The target is an acylphosphatase from Candidatus Micrarchaeota: MVFAIHIQVFGAVQGVFFRANTQAMASKLNLVGWVTNKKDGSVEILAEGSRSSLEKLLEWCYHGPENAHVKELEFAWVEPKNNSKEFSVIR

The starting binder is an antibody Fv: VH: QVQLVQSGAEVKKPGSSVKVSCKASGGSFSNIYIGWVRQAPGQGLEWMGVINLSLGVTDYPQRFQGRVTITADESTATAYMELRSLRSDDTAVYYCARAKFLENGAGILDYWGQGTLVTVSS VL: DIQMTQSPSSLSASVGDRVTITCRASDMPFAQMNWYQHKPGEAPKLLIYSTSNLYTGVPSRFSGSGSGTDFTLTINNLQPEDFATYYCQQTKYDDYSFGGGTKVEIK

This is the structural model for those sequences.
Amino acid sequence: MVFAIHIQVFGAVQGVFFRANTQAMASKLNLVGWVTNKKDGSVEILAEGSRSSLEKLLEWCYHGPENAHVKELEFAWVEPKNNSKEFSVIR
Amino acid sequence: QVQLVQSGAEVKKPGSSVKVSCKASGGSFSNIYIGWVRQAPGQGLEWMGVINLSLGVTDYPQRFQGRVTITADESTATAYMELRSLRSDDTAVYYCARAKFLENGAGILDYWGQGTLVTVSS
Amino acid sequence: DIQMTQSPSSLSASVGDRVTITCRASDMPFAQMNWYQHKPGEAPKLLIYSTSNLYTGVPSRFSGSGSGTDFTLTINNLQPEDFATYYCQQTKYDDYSFGGGTKVEIK
């Protein structure tokens, strides 16, 4: 069963390689999708895969990489599009 | 105080690849990022990408995606940058540098290797 | 999307002069700017970090300022050893991009 989650992460989260660390975590969890930096200073993630793996990714995002300071996180379960083959950093 | 020592100069033919090493010493290496910057003759500094030395996490700018591979050997505190399908305009001095993150999340390149000249000629 | 415009590309100045180098980073309202000095045959050296903070060991005649999209490096009382190329750098987008550089020639 494939699920999808949309996550938006707020705080001191850009300039700390949040996107690269998200890609590494998602790939280890066999998730597909993408992560990007938003102009408002947030990080946006769309991930697809198993429910258990998505829950692990979400939990990690509350902390992020060691140098990030996550102040707030918003998420929603969304419909999977099943059109990704890998987890990508989008610039 | 961190020191970064790079491998020696290389002369390469177009179409080949080069792998430059960068050995870190003199500090704590947990959660250390090593970035790579090059400078072609008469040109400015160009960011090539980064690796976390202990976790192996990498990031590359789009123009190098697919041509560059950065790897690490945590046991020897060494990062490697491999550039494939070399062209004459890849002739440059290649630097490694430690990326350090400040409390506000911003990064700096505070310790630099001595540079490695790579010459690509036919 | 981030474009870094550094100006001037070169300048000539006398010992004792005050010189100002500018860097514009479009679409970066929360940017922090680092500044590096690069001399031929040497690795680059960090001068200023987070826009205005002087790195350890850097002479106080160097200063940085700016906000929004416009940032400056100022060298007061220019010295013969300040002949170098200077680069701005942004790190907000993990693409540690550099400005095009400003060559300072002392005459």

The site takes in the target's loop from Gln14 to Phe17, the helix that follows with Arg19, Ala20 and Asn21, and nearby residues including Asn37, Glu66, Asn67, Val89 and Arg91. Target residues have no prefix, while H: and L: mark the binder's heavy and light chains, each numbered sequentially. Every structure and effect described here comes from prediction, not measurement. Each variant is built on and compared with the parent sequence, the best design so far.

Is H:aspartate 59 to tryptophan, together with H:asparagine 104 to tryptophan, beneficial, detrimental or neutral? In CDR-H2, H:Asp59 lies against Phe17 and Ala20 and forms a salt bridge with Arg91. In CDR-H3, H:Asn104 has no stable contact.

Beneficial, by prediction, and this variant becomes the parent sequence. H:Trp59 spreads across Phe17, Arg19, Ala20, Val89 and Arg91, while H:Trp104 reaches Ala12 and His69. L:Asp95 now pairs with Arg91, and L:Tyr96 hydrogen-bonds to the Gly15 backbone. The large rings probably bury more surface, though neither can be credited alone.

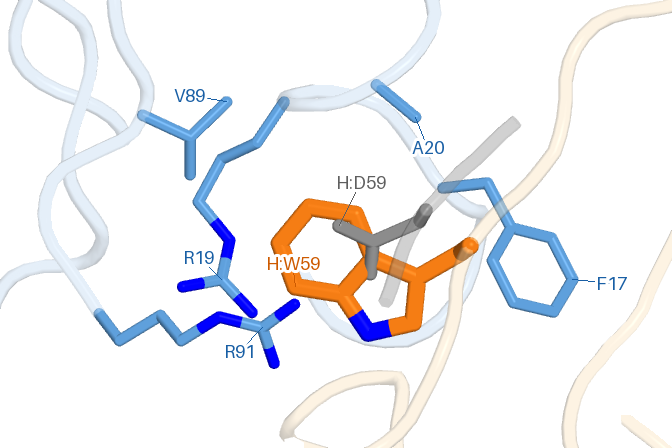
H:aspartate 59 to tryptophan, with the old side chain gray, the new one orange, and target residues Phe17, Arg19, Ala20, Val89 and Arg91 blue. Here and below, any dashes link polar atoms that lie close in one sampled model; the description keeps to bonds found in a majority of the models.

What do H:tryptophan 59 to lysine and L:aspartate 94 to proline do to binding? H:Trp59 covers the patch between Phe17 and Arg91. L:Asp94, in CDR-L3, hydrogen-bonds to the backbone of Gly15, Val16 and Phe17 and forms a salt bridge with Arg19.

They are predicted to impair it severely, and no reliable complex emerges. Proline cannot replace the carboxylate's bonds, and lysine brings positive charge near two arginines, so either could be responsible.

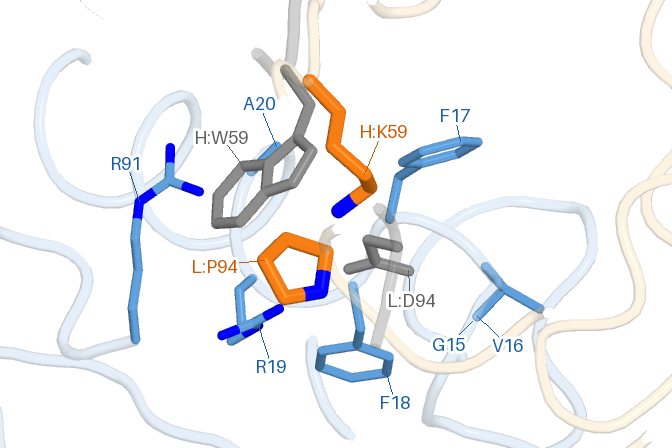
H:tryptophan 59 to lysine and L:aspartate 94 to proline, overlaid on the parent's pose beside Gly15 through Ala20 and Arg91.

With H:phenylalanine 101 to tyrosine, is binding tightened or loosened? This CDR-H3 ring rests against Val16, Phe17 and Asn67.

Greatly loosened, by the look of the prediction, which cannot place the binder with confidence. The only addition is a hydroxyl, suggesting that this spot lacks either room or a partner for it.

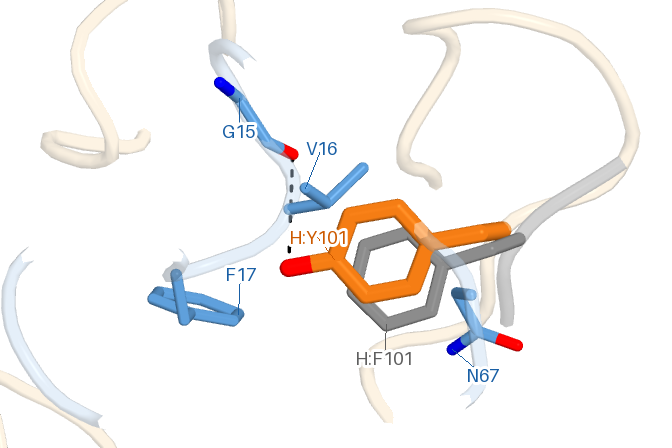
H:phenylalanine 101 to tyrosine, with Gly15, Val16, Phe17 and Asn67.

Does L:aspartate 27 to glutamine count as beneficial, detrimental or neutral? The aspartate sits in CDR-L1 without a lasting target contact.

About neutral, as computed, so the parent sequence stays. Glutamine finds no steady partner either, which probably explains why removing the charge matters so little.

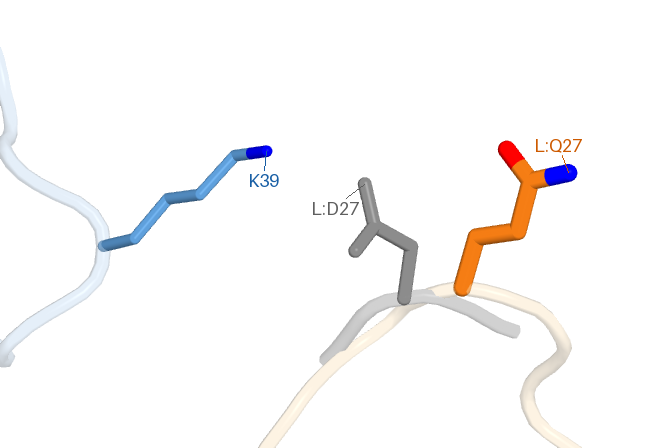
L:aspartate 27 to glutamine, with the target's Lys39.

Briefly, how does L:lysine 92 to glutamine affect binding? This CDR-L3 lysine hydrogen-bonds to Gln14, and its backbone bonds to that of Gly15.

It improves predicted binding and is carried forward. The backbone bond survives, although the Gln14 bond goes and L:Asp94 no longer packs against Gly15. L:Phe30 gains a contact with Asp40. These shifts do not clearly explain the gain, but shedding a positive charge may suit a site bearing Arg19, Lys39 and Arg91.

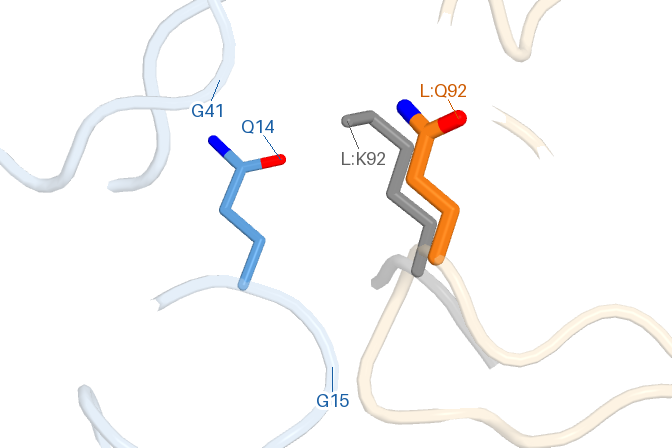
L:lysine 92 to glutamine, with Gln14, Gly15 and Gly41.

Does H:tyrosine 33 to lysine tighten or loosen binding? From CDR-H1, the tyrosine leans on Phe17 and hydrogen-bonds to Asn21 and Asn67.

It loosens modelled binding sharply, leaving no dependable pose. A flexible, charged chain is probably a poor replacement for a ring that offers both a flat face to Phe17 and a hydroxyl to the asparagines.

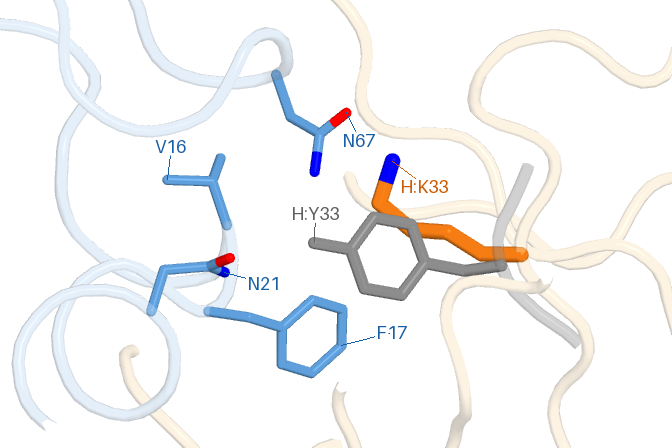
H:tyrosine 33 to lysine, overlaid on the parent's pose beside Val16, Phe17, Asn21 and Asn67.

Which label fits L:glutamine 92 to leucine: beneficial, detrimental or neutral? The glutamine holds Gly15 through a backbone-to-backbone hydrogen bond.

Strongly detrimental, in the prediction. Yet leucine keeps that bond and settles against Gln14, while L:Asp94 regains its packing with Gly15, so the contacts do not explain the loss. Since both lysine and glutamine fare better, the position may prefer a polar side chain.

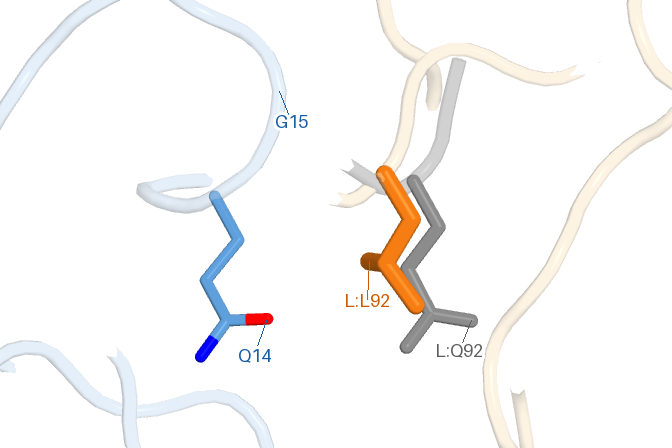
L:glutamine 92 to leucine, with Gln14 and Gly15.

What happens to binding with H:phenylalanine 101 to glutamine? The parent's ring sits among Val16, Phe17 and Asn67.

It is predicted to suffer badly. Glutamine touches the same three residues and adds a hydrogen bond to the Gly15 backbone, while L:Tyr96 loses its own bond there. The L:Tyr93 backbone gains a bond to Arg19, and L:Asp94 packs against Gly15. Taken with the tyrosine result, this suggests that the position needs a nonpolar ring more than extra polar contacts.

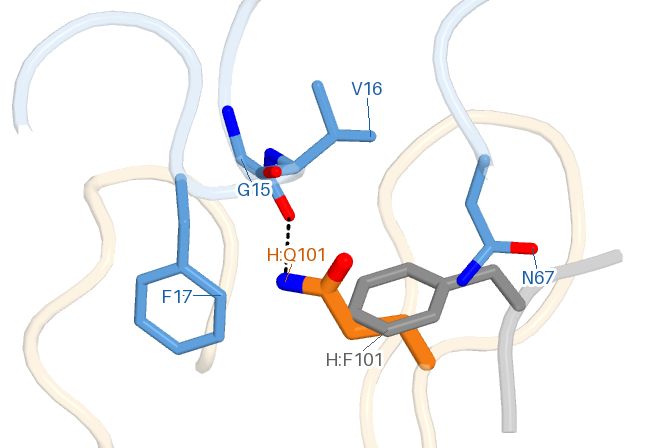
H:phenylalanine 101 to glutamine, with Gly15, Val16, Phe17 and Asn67.

With H:valine 50 to alanine and L:tyrosine 96 to tryptophan, is binding tighter or looser? H:Val50 in CDR-H2 and L:Tyr96 in CDR-L3 both touch Phe17, and the tyrosine also bonds to the Gly15 backbone.

Far looser, going by the prediction, with no trustworthy placement. Shrinking one neighbor of Phe17 while enlarging another may distort its pocket, and the tyrosine hydroxyl is lost too. The two effects cannot be separated.

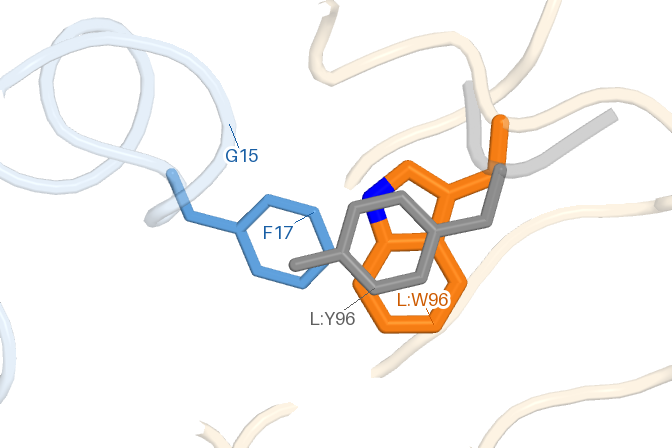
L:tyrosine 96 to tryptophan, with Gly15 and Phe17.

Is H:phenylalanine 101 to tyrosine beneficial, detrimental or neutral now that the parent sequence carries L:Gln92? The phenylalanine still contacts Val16, Phe17 and Asn67.

Highly detrimental again, as modelled, and the pose is again uncertain. The repeat supports the inference that a polar tip is unwelcome here.

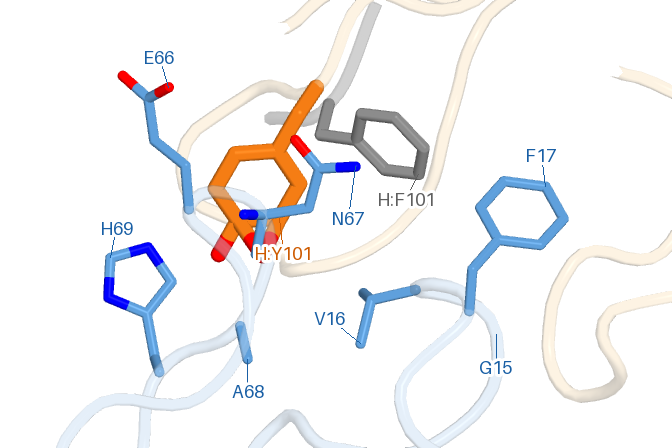
H:phenylalanine 101 to tyrosine, with Gly15 through Phe17 and Glu66 through His69.

In short, what does L:tyrosine 96 to aspartate do to binding? The tyrosine links the Gly15 backbone with the Phe17 side chain.

It impairs computed binding heavily, and the binder finds no convincing position. Aspartate is probably too short to reach Gly15, and it puts a charge where Phe17 had an aromatic neighbor.

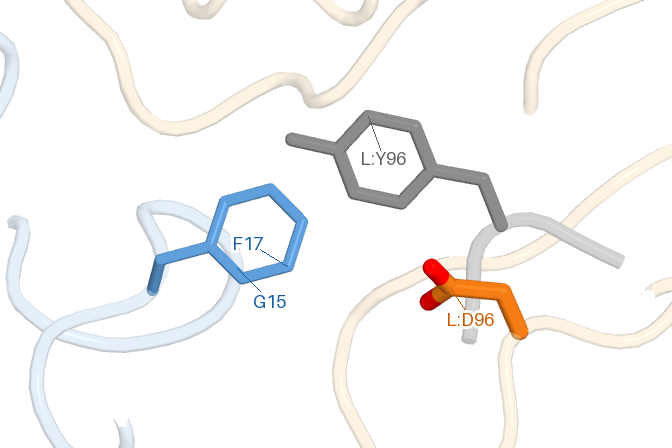
L:tyrosine 96 to aspartate, with Gly15 and Phe17.

Is binding tightened or loosened by H:leucine 55 to histidine? This CDR-H2 leucine only grazes Asn21.

Seemingly neither, in the prediction, and the substitution is not kept. Histidine brushes Asn21 just as lightly, which suggests a peripheral position that contributes little with either side chain.

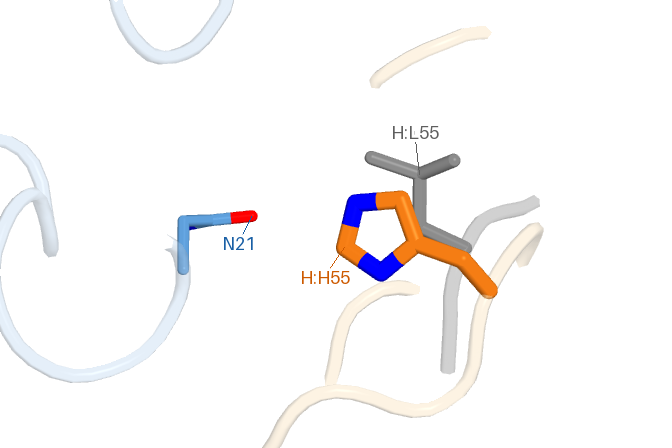
H:leucine 55 to histidine, with Asn21.

Would H:asparagine 31 to tyrosine be called beneficial, detrimental or neutral? The CDR-H1 asparagine lies against Glu66 and hydrogen-bonds to Asn67.

Detrimental, according to the prediction. Tyrosine keeps no steady hold on the target, although H:Trp104 picks up a contact with His69. A small amide seems to fit this polar loop better than a bulky ring.

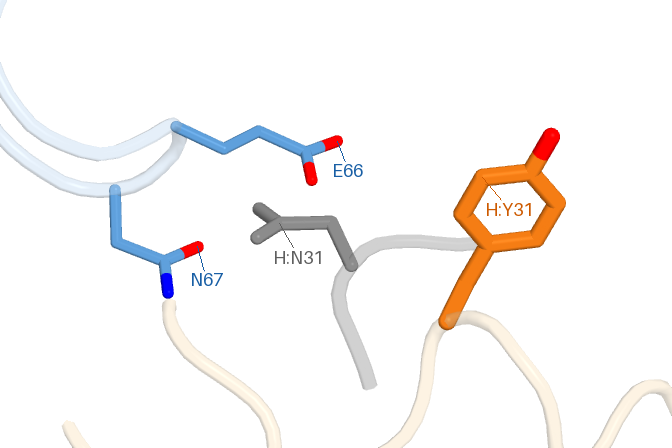
H:asparagine 31 to tyrosine, with Glu66 and Asn67.

How does binding respond to L:tyrosine 93 to aspartate? In the parent sequence, this CDR-L3 tyrosine makes only glancing contact with Gln14, Gly15 and Asn37.

It is predicted to improve greatly, and this variant becomes the parent sequence. Aspartate merely skims Gly15 and Asn37, and H:Trp59 loses its Ala20 contact, so direct contacts do not account for the gain. Negative charge may complement Arg19 and Lys39 at a distance, or removing an underused ring may help the loop settle.

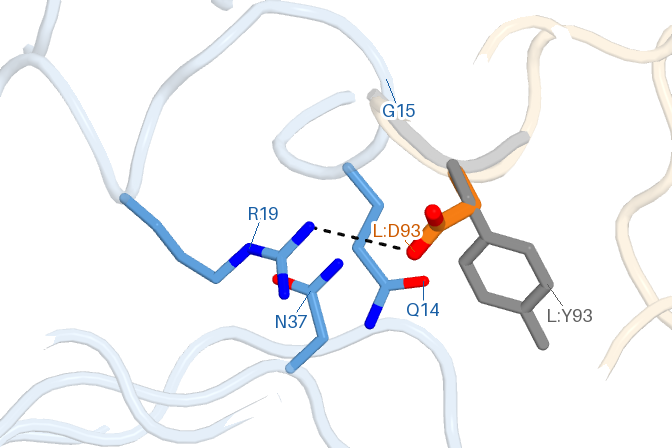
L:tyrosine 93 to aspartate, with Gln14, Gly15, Arg19 and Asn37.

Do H:tryptophan 59 to alanine and L:tyrosine 96 to phenylalanine tighten or loosen binding? H:Trp59 covers Phe17, Arg19, Val89 and Arg91, while L:Tyr96 touches Gly15 and Phe17 and bonds to the Gly15 backbone.

They loosen it markedly, by the look of the model. Each new side chain retains only Phe17, and the backbone of framework residue H:Tyr60 loses its hydrogen bond to Arg91. Both the lost indole surface and the missing hydroxyl could contribute, in unknown shares.

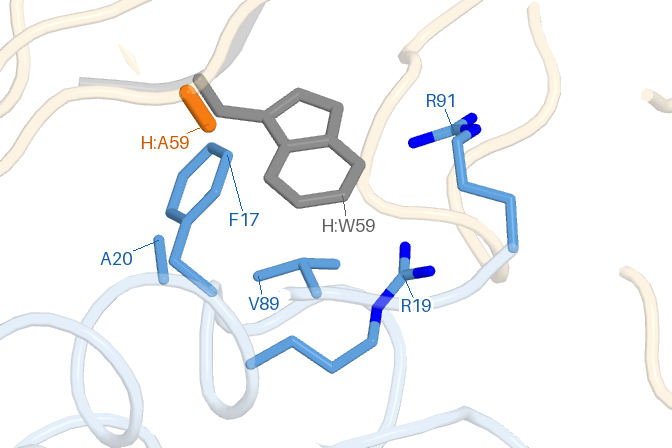
H:tryptophan 59 to alanine, with Phe17, Arg19, Ala20, Val89 and Arg91.

Is H:tyrosine 33 to glycine beneficial, detrimental or neutral? The tyrosine now rests on Phe17 and hydrogen-bonds to Asn21.

Very detrimental, as computed. Glycine makes no stable contact, and L:Tyr96 loses its packing against Gly15. New contacts from H:Trp59 to Ala20, H:Gln62 to Arg91 and L:Gln92 to Gln14 do not compensate. As with lysine here, the likely cost is one wall of the pocket around Phe17.

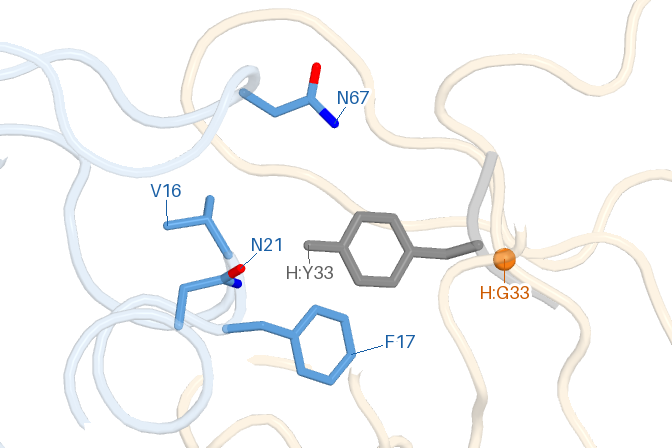
H:tyrosine 33 to glycine, with Val16, Phe17, Asn21 and Asn67.

Briefly, what does L:threonine 91 to glycine mean for binding? This CDR-L3 threonine has only faint contact with Gln14 and Gly15.

It impairs predicted binding severely. Glycine still grazes Gly15, H:Phe101 takes over from L:Tyr96 in packing against that residue, and H:Trp59 regains Ala20. Such small shifts hardly explain the loss. Threonine may support the shape of the loop, which glycine would leave more flexible.

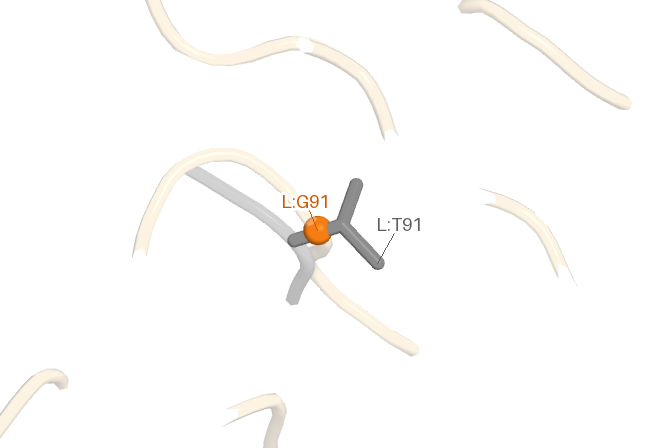
L:threonine 91 to glycine, with no target residue near enough to be drawn.

Which design comes out best overall? It combines H:aspartate 59 to tryptophan, H:asparagine 104 to tryptophan, L:lysine 92 to glutamine and L:tyrosine 93 to aspartate. It is predicted to bind far better than the start, with a confidently modelled interface.

Its sequence is: VH: QVQLVQSGAEVKKPGSSVKVSCKASGGSFSNIYIGWVRQAPGQGLEWMGVINLSLGVTWYPQRFQGRVTITADESTATAYMELRSLRSDDTAVYYCARAKFLEWGAGILDYWGQGTLVTVSS VL: DIQMTQSPSSLSASVGDRVTITCRASDMPFAQMNWYQHKPGEAPKLLIYSTSNLYTGVPSRFSGSGSGTDFTLTINNLQPEDFATYYCQQTQDDDYSFGGGTKVEIK

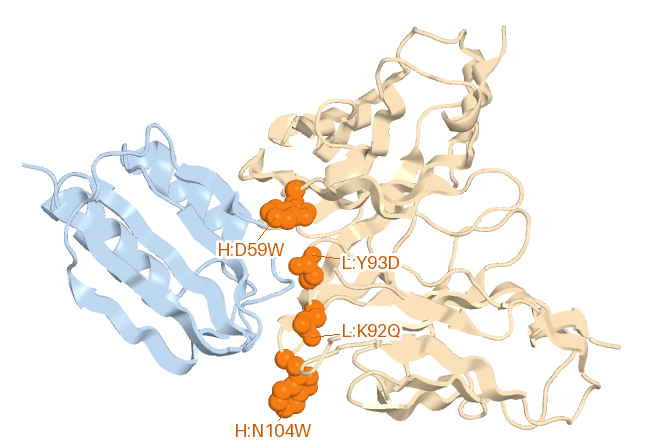
The whole final complex, with the target pale blue, the binder pale orange and the side chains that differ from the start as orange spheres.

What, then, does this target want from a binder? The predictions favor a largely aromatic pocket around Phe17, built from H:Tyr33, H:Val50, H:Trp59, H:Phe101 and L:Tyr96. The two tyrosines also supply hydrogen bonds, to Asn21 and Gly15 respectively, whereas H:Phe101 does best without a polar group. H:Trp59 extends the packing to Arg19, Val89 and Arg91, though its benefit is seen only alongside H:Trp104, which has no steady contact in the final complex.

In CDR-L3, the predictions favor polar and acidic side chains. L:Asp94 grips the backbone from Gly15 to Phe17 and pairs with Arg19, L:Asp95 pairs with Arg91, and L:Gln92 and L:Asp93 are each preferred to the alternatives tried. In CDR-H1, the small amide of H:Asn31 suits the edge by Glu66.

They disfavor removing the pocket's rings or replacing them with charges, putting a bulky ring in place of H:Asn31, and substituting leucine for L:Gln92 or glycine for L:Thr91. The substitutions at L:Asp27 and H:Leu55 make little difference, but within CDR-L3 even residues that scarcely meet the target can change predicted binding greatly.